# Reshaping an antibody against a FeoA-like domain

The binder covers a patch of beta strands and neighbouring loops on the ferrous iron transporter FeoA-like domain-containing protein from Candidatus Izimaplasma. This surface mixes exposed phenylalanines and leucines with lysines and acidic side chains.

Target sequence: MNITDLNKFDKAVIVAFNGIGKEFRSRLMDMGIYENAHVVLLNKLSFGSLYLIEVDDIEICMRKADAIKIEVQK

Starting antibody Fv: VH: QVQLVESGGGVVQPGRSLRLSCAASGFTFSNYEMHWVRQAPGKGLEWVALISDDGGRQYYSDSVKGRFTISRDNSKNTLYLQLKSLRPDDTAVYYCVGNDPDRPGIGLEHWGQGTLVTVSS VL: DIQMTQSPSSLSASIGDRVTITCRASRHIISALNWYQHKPGRAPKLLIYEASSLEAGVPSRFSGSGSGTDFTFTISSLQPEDFATYYCQQGLRAPYAFGGGTKVDIK

A model of the two together, with the target as the first chain:
């Protein structure tokens, strides 16, 4: 499953990054976001085109196209 | 037809505790995040707390954090609010509110009719 | 925490008038802004979510616009049943604060 399969306030663990662009992956690494990070989906915005997540107390907003590429496990 | 029916309100002295209940019907309760919203006499709406659909996450306003506890029993389709260390400024009508977490945003679409809590000596 | 400033606090208008209410967030909330109607003795009712989306069953005379920090709610032609207090609410993240409300009295 990926981030877009979560409901609001679901908890999950990042298990993989699938087909993610190098620039976006590098930005996540700079924020300290790796496999085994704990995520909470906080909100879906703009008719499901934006996802607000919390990773280790950091809020991150990303487009659906990027959120699909982040594999999670509940 | 969605129904949310609050109960447990009443008159209590400052420093005492009270538990509110909200009975839900007409929808799959276990699929909904639930909120409490209150309105003090002559005042506006104040968001109080929420609990996720599975009960695993709770969030509170600063005005009630540490004193109020939100909980749910999905097997009984019931939402609860435990009010401890009550103050006169907790006097309000308390609304049980539901939101479908599959919908974008936190638009509060299902409201009960409210239960009155009065905190006075 | 995100504070919501709503204005005016009250207004009086005639049936058929255009009514405009504004709401300002203390921080950027993208489009995560909701509008509610509250009549005395009744439960609040969601009218508009995500700044401009009309809730099912809500008359088209109600509309919302804005993004970022500045939001507007409009009743295009005021009807007798629109006597109520209206609230904005930020829906970006907890605590999900409401504005102070706008009481609309019909002359």
């Amino acid at each position: 499953m990926n981030i877009t399969d979560l409901n609001k306030f679901d908890k999950a663990v990042i298990v993989a990054f699938n087909g993610i662009g190098k620039e976006f992956r590098s930005r996540l690494m700079d924020m300290g976001i790796y496999e085994n990070a704990h995520v909470v989906l906080l909100n879906k915005l703009s008719f499901g085109s934006l996802y607000l997540i919390e990773v280790d107390d950091i809020e991150i907003c990303m487009r659906k196209a990027d959120a699909i590429k982040i594999e999670v496990q509940k | 037809q969605v129904q949310l029916v609050e109960s447990g309100g009443g008159v209590v002295q400052p420093g005492r505790s009270l538990r509110l209940s909200c009975a839900a019907s007409g929808f799959t309760f276990s699929n909904y995040e639930m909120h409490w919203v209150r309105q003090a006499p002559g005042k506006g709406l104040e968001w109080v707390a929420l609990i996720s659909d599975d009960g695993g996450r709770q969030y509170y306003s600063d005005s009630v954090k540490g004193r109020f506890t939100i909980s749910r029993d999905n097997s009984k389709n019931t939402l609860y609010l435990q009010l401890k260390s009550l103050r006169p400024d907790d006097t309000a009508v308390y609304y049980c509110v539901g939101n479908d977490p599959d919908r974008p945003g936190i638009g509060l679409e299902h409201w009960g009719q409210g239960t009155l809590v009065t905190v006075s000596s | 925490d995100i504070q919501m400033t709503q204005s005016p606090s009250s207004l009086s208008a005639s049936i058929g008038d255009r009514v405009t209410i504004t709401c300002r967030a203390s921080r950027h909330i993208i489009s995560a802004l909701n509008w509610y109607q509250h009549k005395p003795g009744r439960a609040p009712k969601l009218l508009i979510y995500e700044a401009s989306s009309l809730e099912a069953g809500v008359p088209s005379r109600f509309s919302g616009s804005g993004s970022g920090t500045d939001f507007t709610f409009t009743i295009s032609s005021l009807q007798p049943e629109d006597f109520a207090t209206y609230y904005c609410q930020q829906g970006l993240r907890a605590p999900y604060a409401f504005g102070g409300g706008t009481k609309v009295d019909i002359k």

The prefixes H: and L: mark the antibody's heavy and light chains, and residues without a prefix belong to the target. Numbering runs sequentially along each chain and follows no antibody scheme. All structures here are computed, and each substitution's effect is inferred from the modelled interface, not measured.

1. What does H:R57Q do in CDR-H2? It is predicted to be strongly advantageous. The arginine lies against Phe9, Lys11 and Val40 and forms a salt bridge with Glu54, but it also puts a positive charge beside Lys11. Glutamine keeps the contacts with Phe9 and Lys11, while L:Arg93 takes over the bridge to Glu54. The gain plausibly comes from relieving repulsion without leaving Glu54 unpaired. This becomes the best design so far.

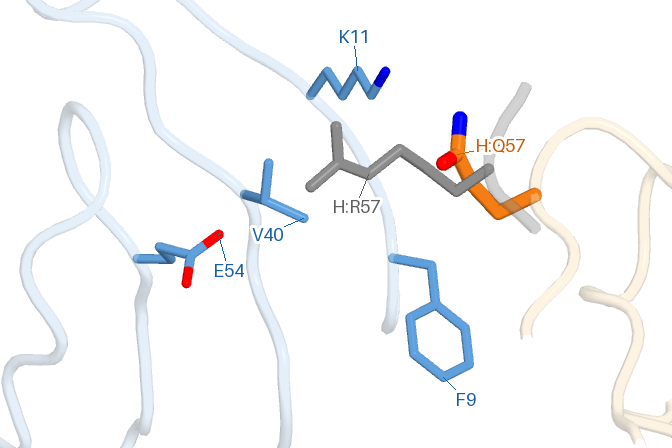
H:R57Q beside Phe9, Lys11, Val40 and Glu54, with the old side chain in gray, the new one in orange and target residues in blue. Throughout, dashed lines are the polar contacts of just the one model drawn; some don't hold up in repeat predictions, and the text doesn't count them.

2. How does L:L92F fare in CDR-L3? The design is more likely to bind, by the model, and the substitution stays. Like leucine, phenylalanine touches Leu52 and hydrogen-bonds to Asn43 through its backbone, but it also reaches Leu45. The broad ring probably covers this hydrophobic patch better. Nearby, L:Ile30 trades Cys61 for Leu50, and L:Glu50 comes to rest against Phe47.

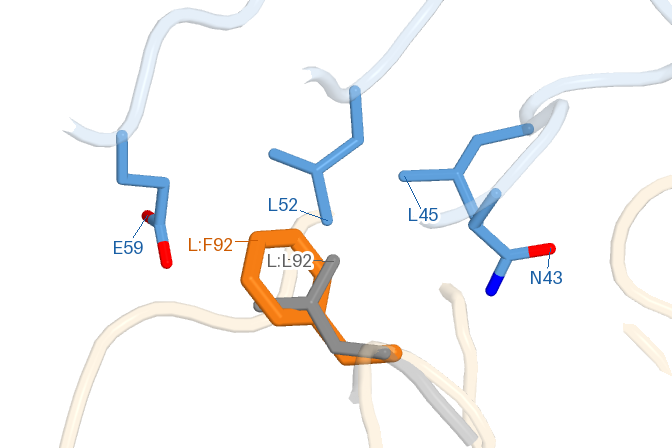
L:L92F with Asn43, Leu45, Leu52 and Glu59.

3. What happens with H:E33P and H:Y59L together? The pair is predicted to be very damaging and is dropped. Proline still meets Phe9 but cannot replace the glutamate's salt bridge to Lys8, and leucine only grazes Phe9 where tyrosine sat against it. The L:Tyr96 hydrogen bond to Lys8 and the L:Arg93 bridge to Glu54 also go. Lys8 finds backbone partners in CDR-H3, apparently a poor exchange, though either substitution could be responsible.

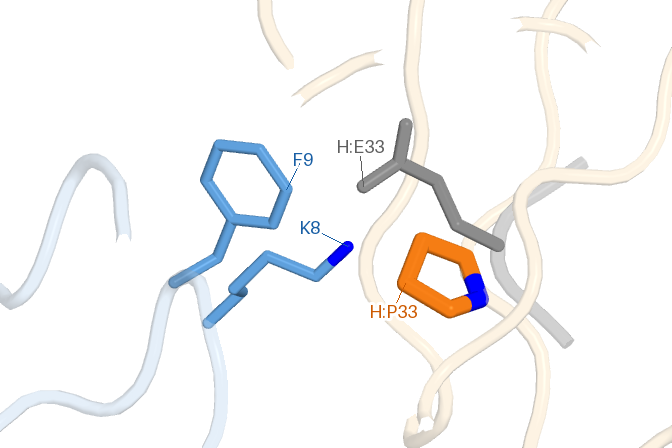
H:E33P with Lys8 and Phe9.

4. What about L:Y96G in CDR-L3? By the model, binding becomes far less likely, so tyrosine stays. Its hydrogen bond to Lys8 disappears, and glycine makes no lasting contact. Lys8 bonds instead to H:Asn99 and the backbone of H:Gly105, while H:Asp53 ends up near the like-charged Asp10. This suggests that the tyrosine helps hold Lys8 in a favorable position.

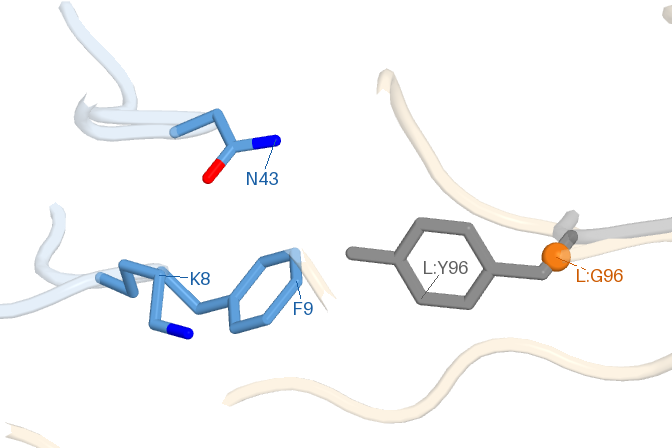
L:Y96G with Lys8, Phe9 and Asn43.

5. How do H:Q57W and H:P104F change things? They are predicted to be severely harmful, and neither is kept. Tryptophan extends from Phe9 to Lys11 and Val40, and the phenylalanine in CDR-H3 touches Gly48 as well as Phe47. Despite the extra contact, L:Glu50 loses its hydrogen bond to the backbone of Ser46. The bulk may shift the fit, or the loop may miss proline's rigidity; the paired change cannot tell us which.

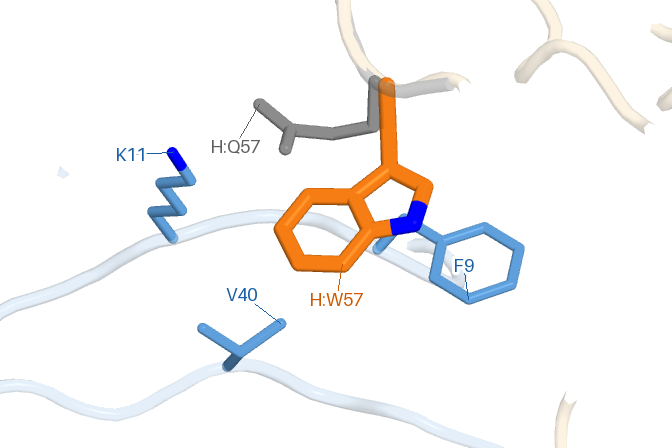
H:Q57W with Phe9, Lys11 and Val40.

6. What is the effect of L:A32F in CDR-L1? It is predicted to be highly damaging and is discarded. Alanine just brushes Leu45, and with phenylalanine the model cannot settle on a reliable arrangement of the complex. That leaves no new contacts to interpret, but a reasonable guess is that the ring has no room here.

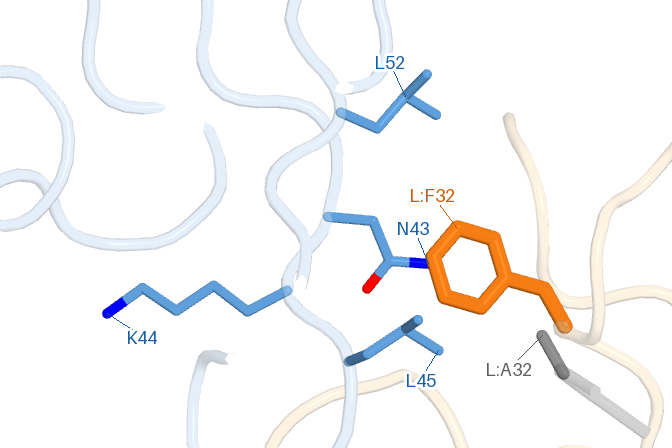
L:A32F with Asn43, Lys44, Leu45 and Leu52.

7. Where does combining H:P104A with L:Y96R lead? To a design that is less likely to bind, by the model, and is set aside. Alanine gives up proline's contact with Phe47. Arginine replaces tyrosine's hydrogen bond to Lys8 with a nearby positive charge. Lost packing and added repulsion are both credible causes.

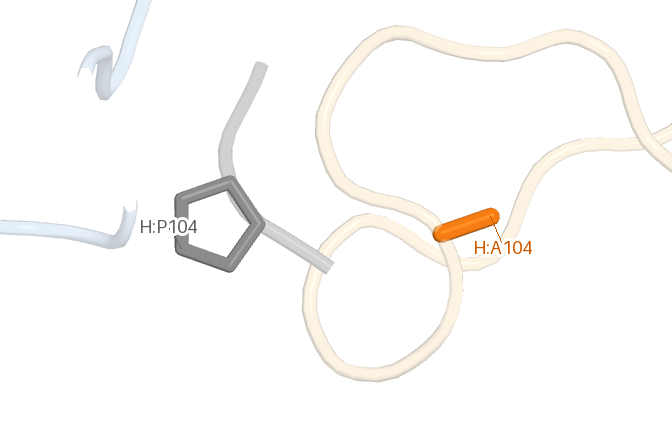
H:P104A, with the old binder laid onto the new pose and no target residue near enough to draw.

8. What comes of H:G56N with H:N99Q? The combination is predicted to be helpful, and both substitutions carry forward. Position 56 in CDR-H2 makes no sustained contact with the target before or after. In CDR-H3, the longer glutamine just reaches Lys8, which asparagine did not. Such a faint contact explains little, and neither substitution can be credited alone.

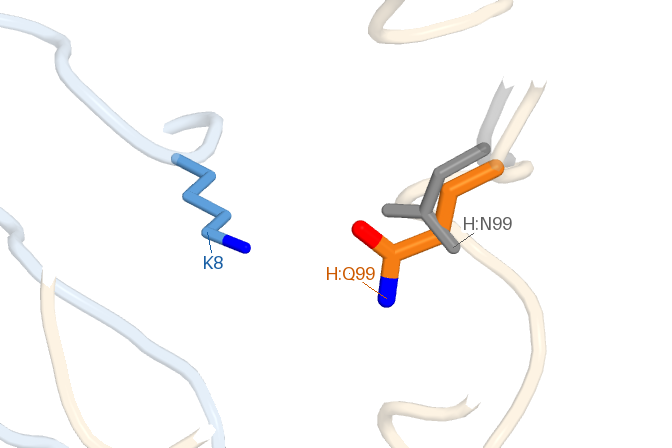
H:N99Q with Lys8.

9. How does L:R93K play out in CDR-L3? It is predicted to be harmful, so arginine remains. Arginine forms salt bridges with Glu54 and Glu59, whereas lysine holds only Glu59, and L:Phe92 loses a contact with that glutamate too. The charge is unchanged, so the difference probably lies in arginine's broad guanidinium group, which can span neighbouring carboxylates.

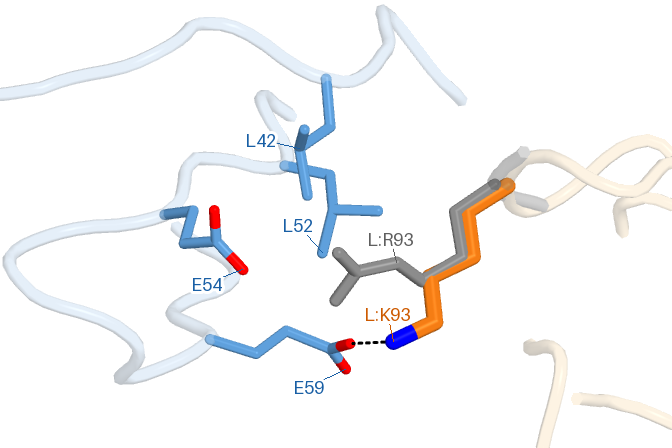
L:R93K with Leu42, Leu52, Glu54 and Glu59.

10. What does H:P101Q bring to CDR-H3? The substitution is predicted to be advantageous and joins the best design so far. Proline has no persistent target contact at this stage, while glutamine lightly touches Lys8. Further along the loop, H:Pro104 now rests against Lys44. Freeing the backbone at position 101 may let the loop settle closer to the target.

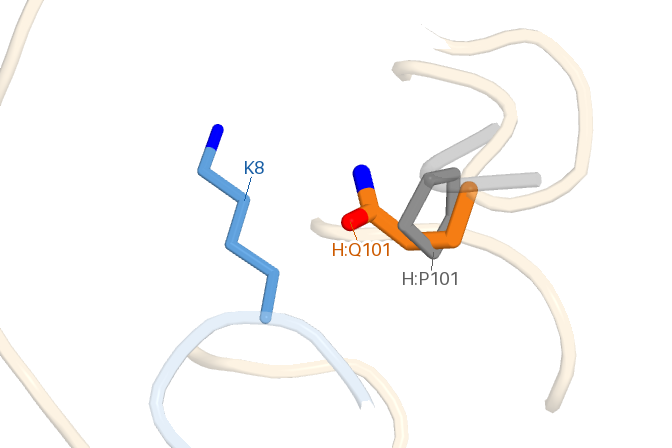
H:P101Q with Lys8.

11. And L:F92I? The model makes this design much less likely to bind, and phenylalanine is retained. Isoleucine keeps the backbone bond to Asn43 and the contacts with Leu45 and Leu52, so the loss is not obvious locally. Elsewhere, the salt bridges from L:Arg27 to Glu59 and from L:Arg93 to Glu54 break, and H:Pro104 leaves Gly48. Since phenylalanine also outdoes leucine, its flat shape may help position the surrounding loops.

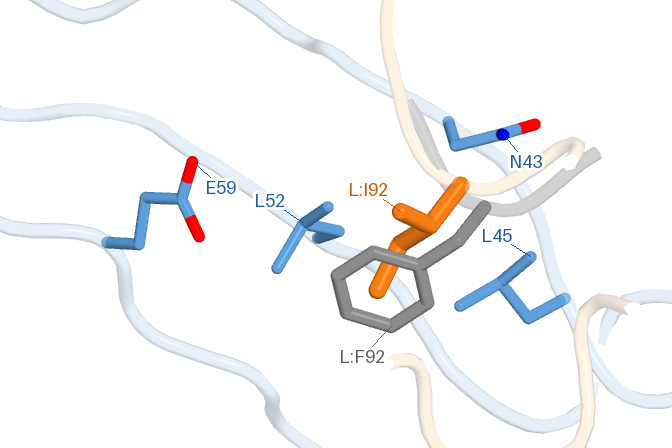
L:F92I with Asn43, Leu45, Leu52 and Glu59.

12. What follows from H:D54I and H:Q57E in CDR-H2? The pair is predicted to be tolerated but no better, and is not adopted. Isoleucine removes a negative charge near Asp10 and makes no stable contact of its own. Glutamate stays against Phe9 and adds a salt bridge to Lys11. However, H:Pro104 loses Lys44 and Gly48, which may offset the better charge pairing.

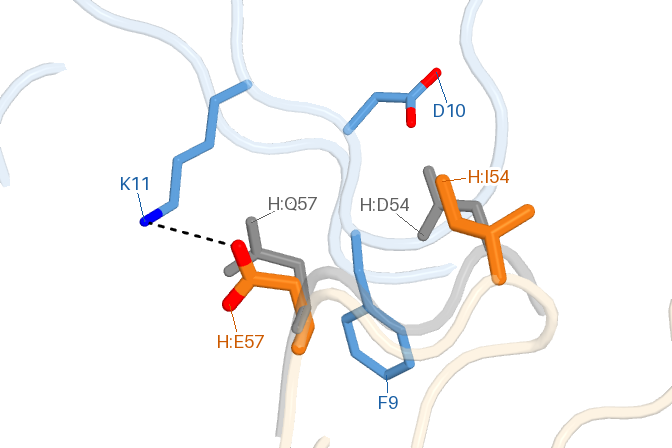
H:Q57E and H:D54I with Phe9, Asp10 and Lys11.

13. What about H:D54N by itself? It is predicted to be harmless, with no clear benefit, so aspartate stays. Asparagine removes the like-charge pairing with Asp10 and only skims that residue. The repulsion seems to cost little, perhaps because water screens it.

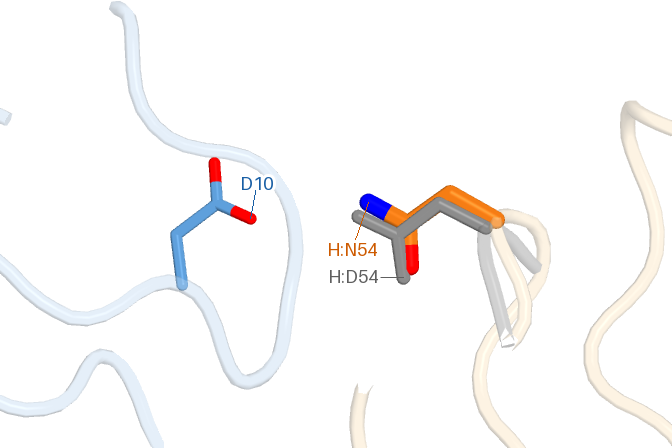
H:D54N with Asp10.

14. How does the design respond to H:L50F with L:R27I? This pairing is predicted to be very harmful and is left behind. In CDR-H2, leucine touches Phe9, while phenylalanine also presses against Lys8. Meanwhile H:Glu33 loses contact with Phe9 and L:Tyr96 its bond to Lys8, which hints at crowding. In CDR-L1, isoleucine forfeits arginine's salt bridge to Glu59, and the L:Arg93 bridge to Glu54 goes too. The damage could come from either site.

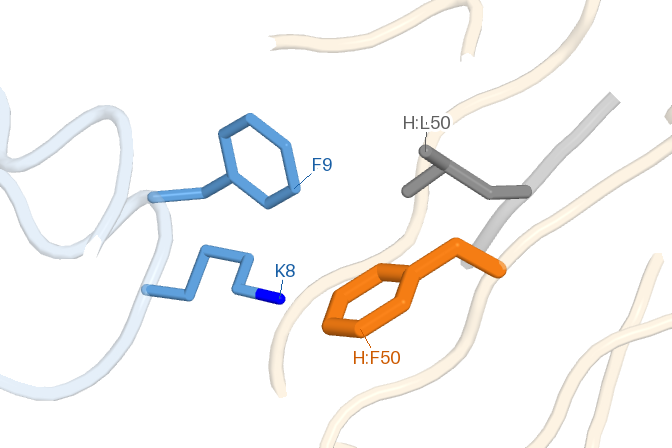
H:L50F with Lys8 and Phe9.

15. What do H:D53I and L:S53T do? Together they are predicted to be helpful, and both are kept. In CDR-H2, isoleucine sits against Asn7, which aspartate only grazed, and H:Gln101 gains both packing and a hydrogen bond with Asn7. In CDR-L2, threonine brushes Phe47 just as serine did. The contacts point toward the heavy-chain substitution, but neither is tested alone.

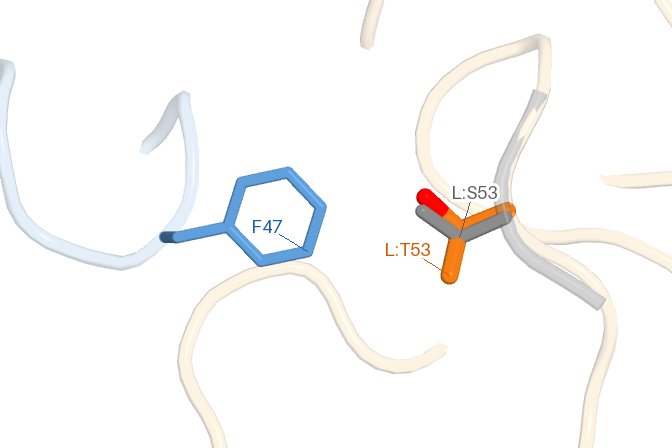
L:S53T with Phe47.

The best design overall carries H:D53I, H:G56N, H:R57Q, H:N99Q, H:P101Q, L:S53T and L:L92F. It is far more likely to bind than the starting antibody, by the model, and its interface is predicted with confidence.

Final sequence: VH: QVQLVESGGGVVQPGRSLRLSCAASGFTFSNYEMHWVRQAPGKGLEWVALISIDGNQQYYSDSVKGRFTISRDNSKNTLYLQLKSLRPDDTAVYYCVGQDQDRPGIGLEHWGQGTLVTVSS VL: DIQMTQSPSSLSASIGDRVTITCRASRHIISALNWYQHKPGRAPKLLIYEASTLEAGVPSRFSGSGSGTDFTFTISSLQPEDFATYYCQQGFRAPYAFGGGTKVDIK

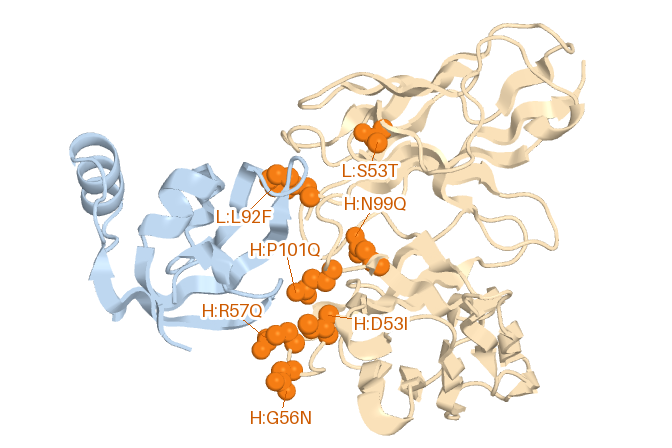
The final complex, with the target in pale blue, the binder in pale orange and side chains that differ from the start as orange spheres.

So what does this target want from a binder? Around Lys8, the predictions favor an acidic partner at H:Glu33 and a hydrogen bond from L:Tyr96. Phe9 is enclosed by H:Leu50, H:Ser52, H:Tyr59 and H:Gln57, whose neutral side chain suits the neighbouring Lys11 better than arginine. Asn7 is met by the nonpolar H:Ile53 and the amide of H:Gln101.

Across the rest of the patch, the predictions favor an aromatic ring at L:Phe92 over Leu45 and Leu52, and a compact H:Pro104 against Lys44, Phe47 and Gly48. Hydrogen bonds from the CDR-L3 backbone to Asn43 and from L:Glu50 to Ser46 complete the fit. The acidic pair Glu54 and Glu59 is best served by arginine at L:Arg93, with L:Arg27 also reaching Glu59.

The predictions argue against positive charges beside Lys8 or Lys11, a bulky ring in place of L:Ala32, and stripping Lys8 of its partners. Larger aromatics at heavy-chain positions 50, 57 and 104 also deserve caution, though each is tested only alongside another substitution.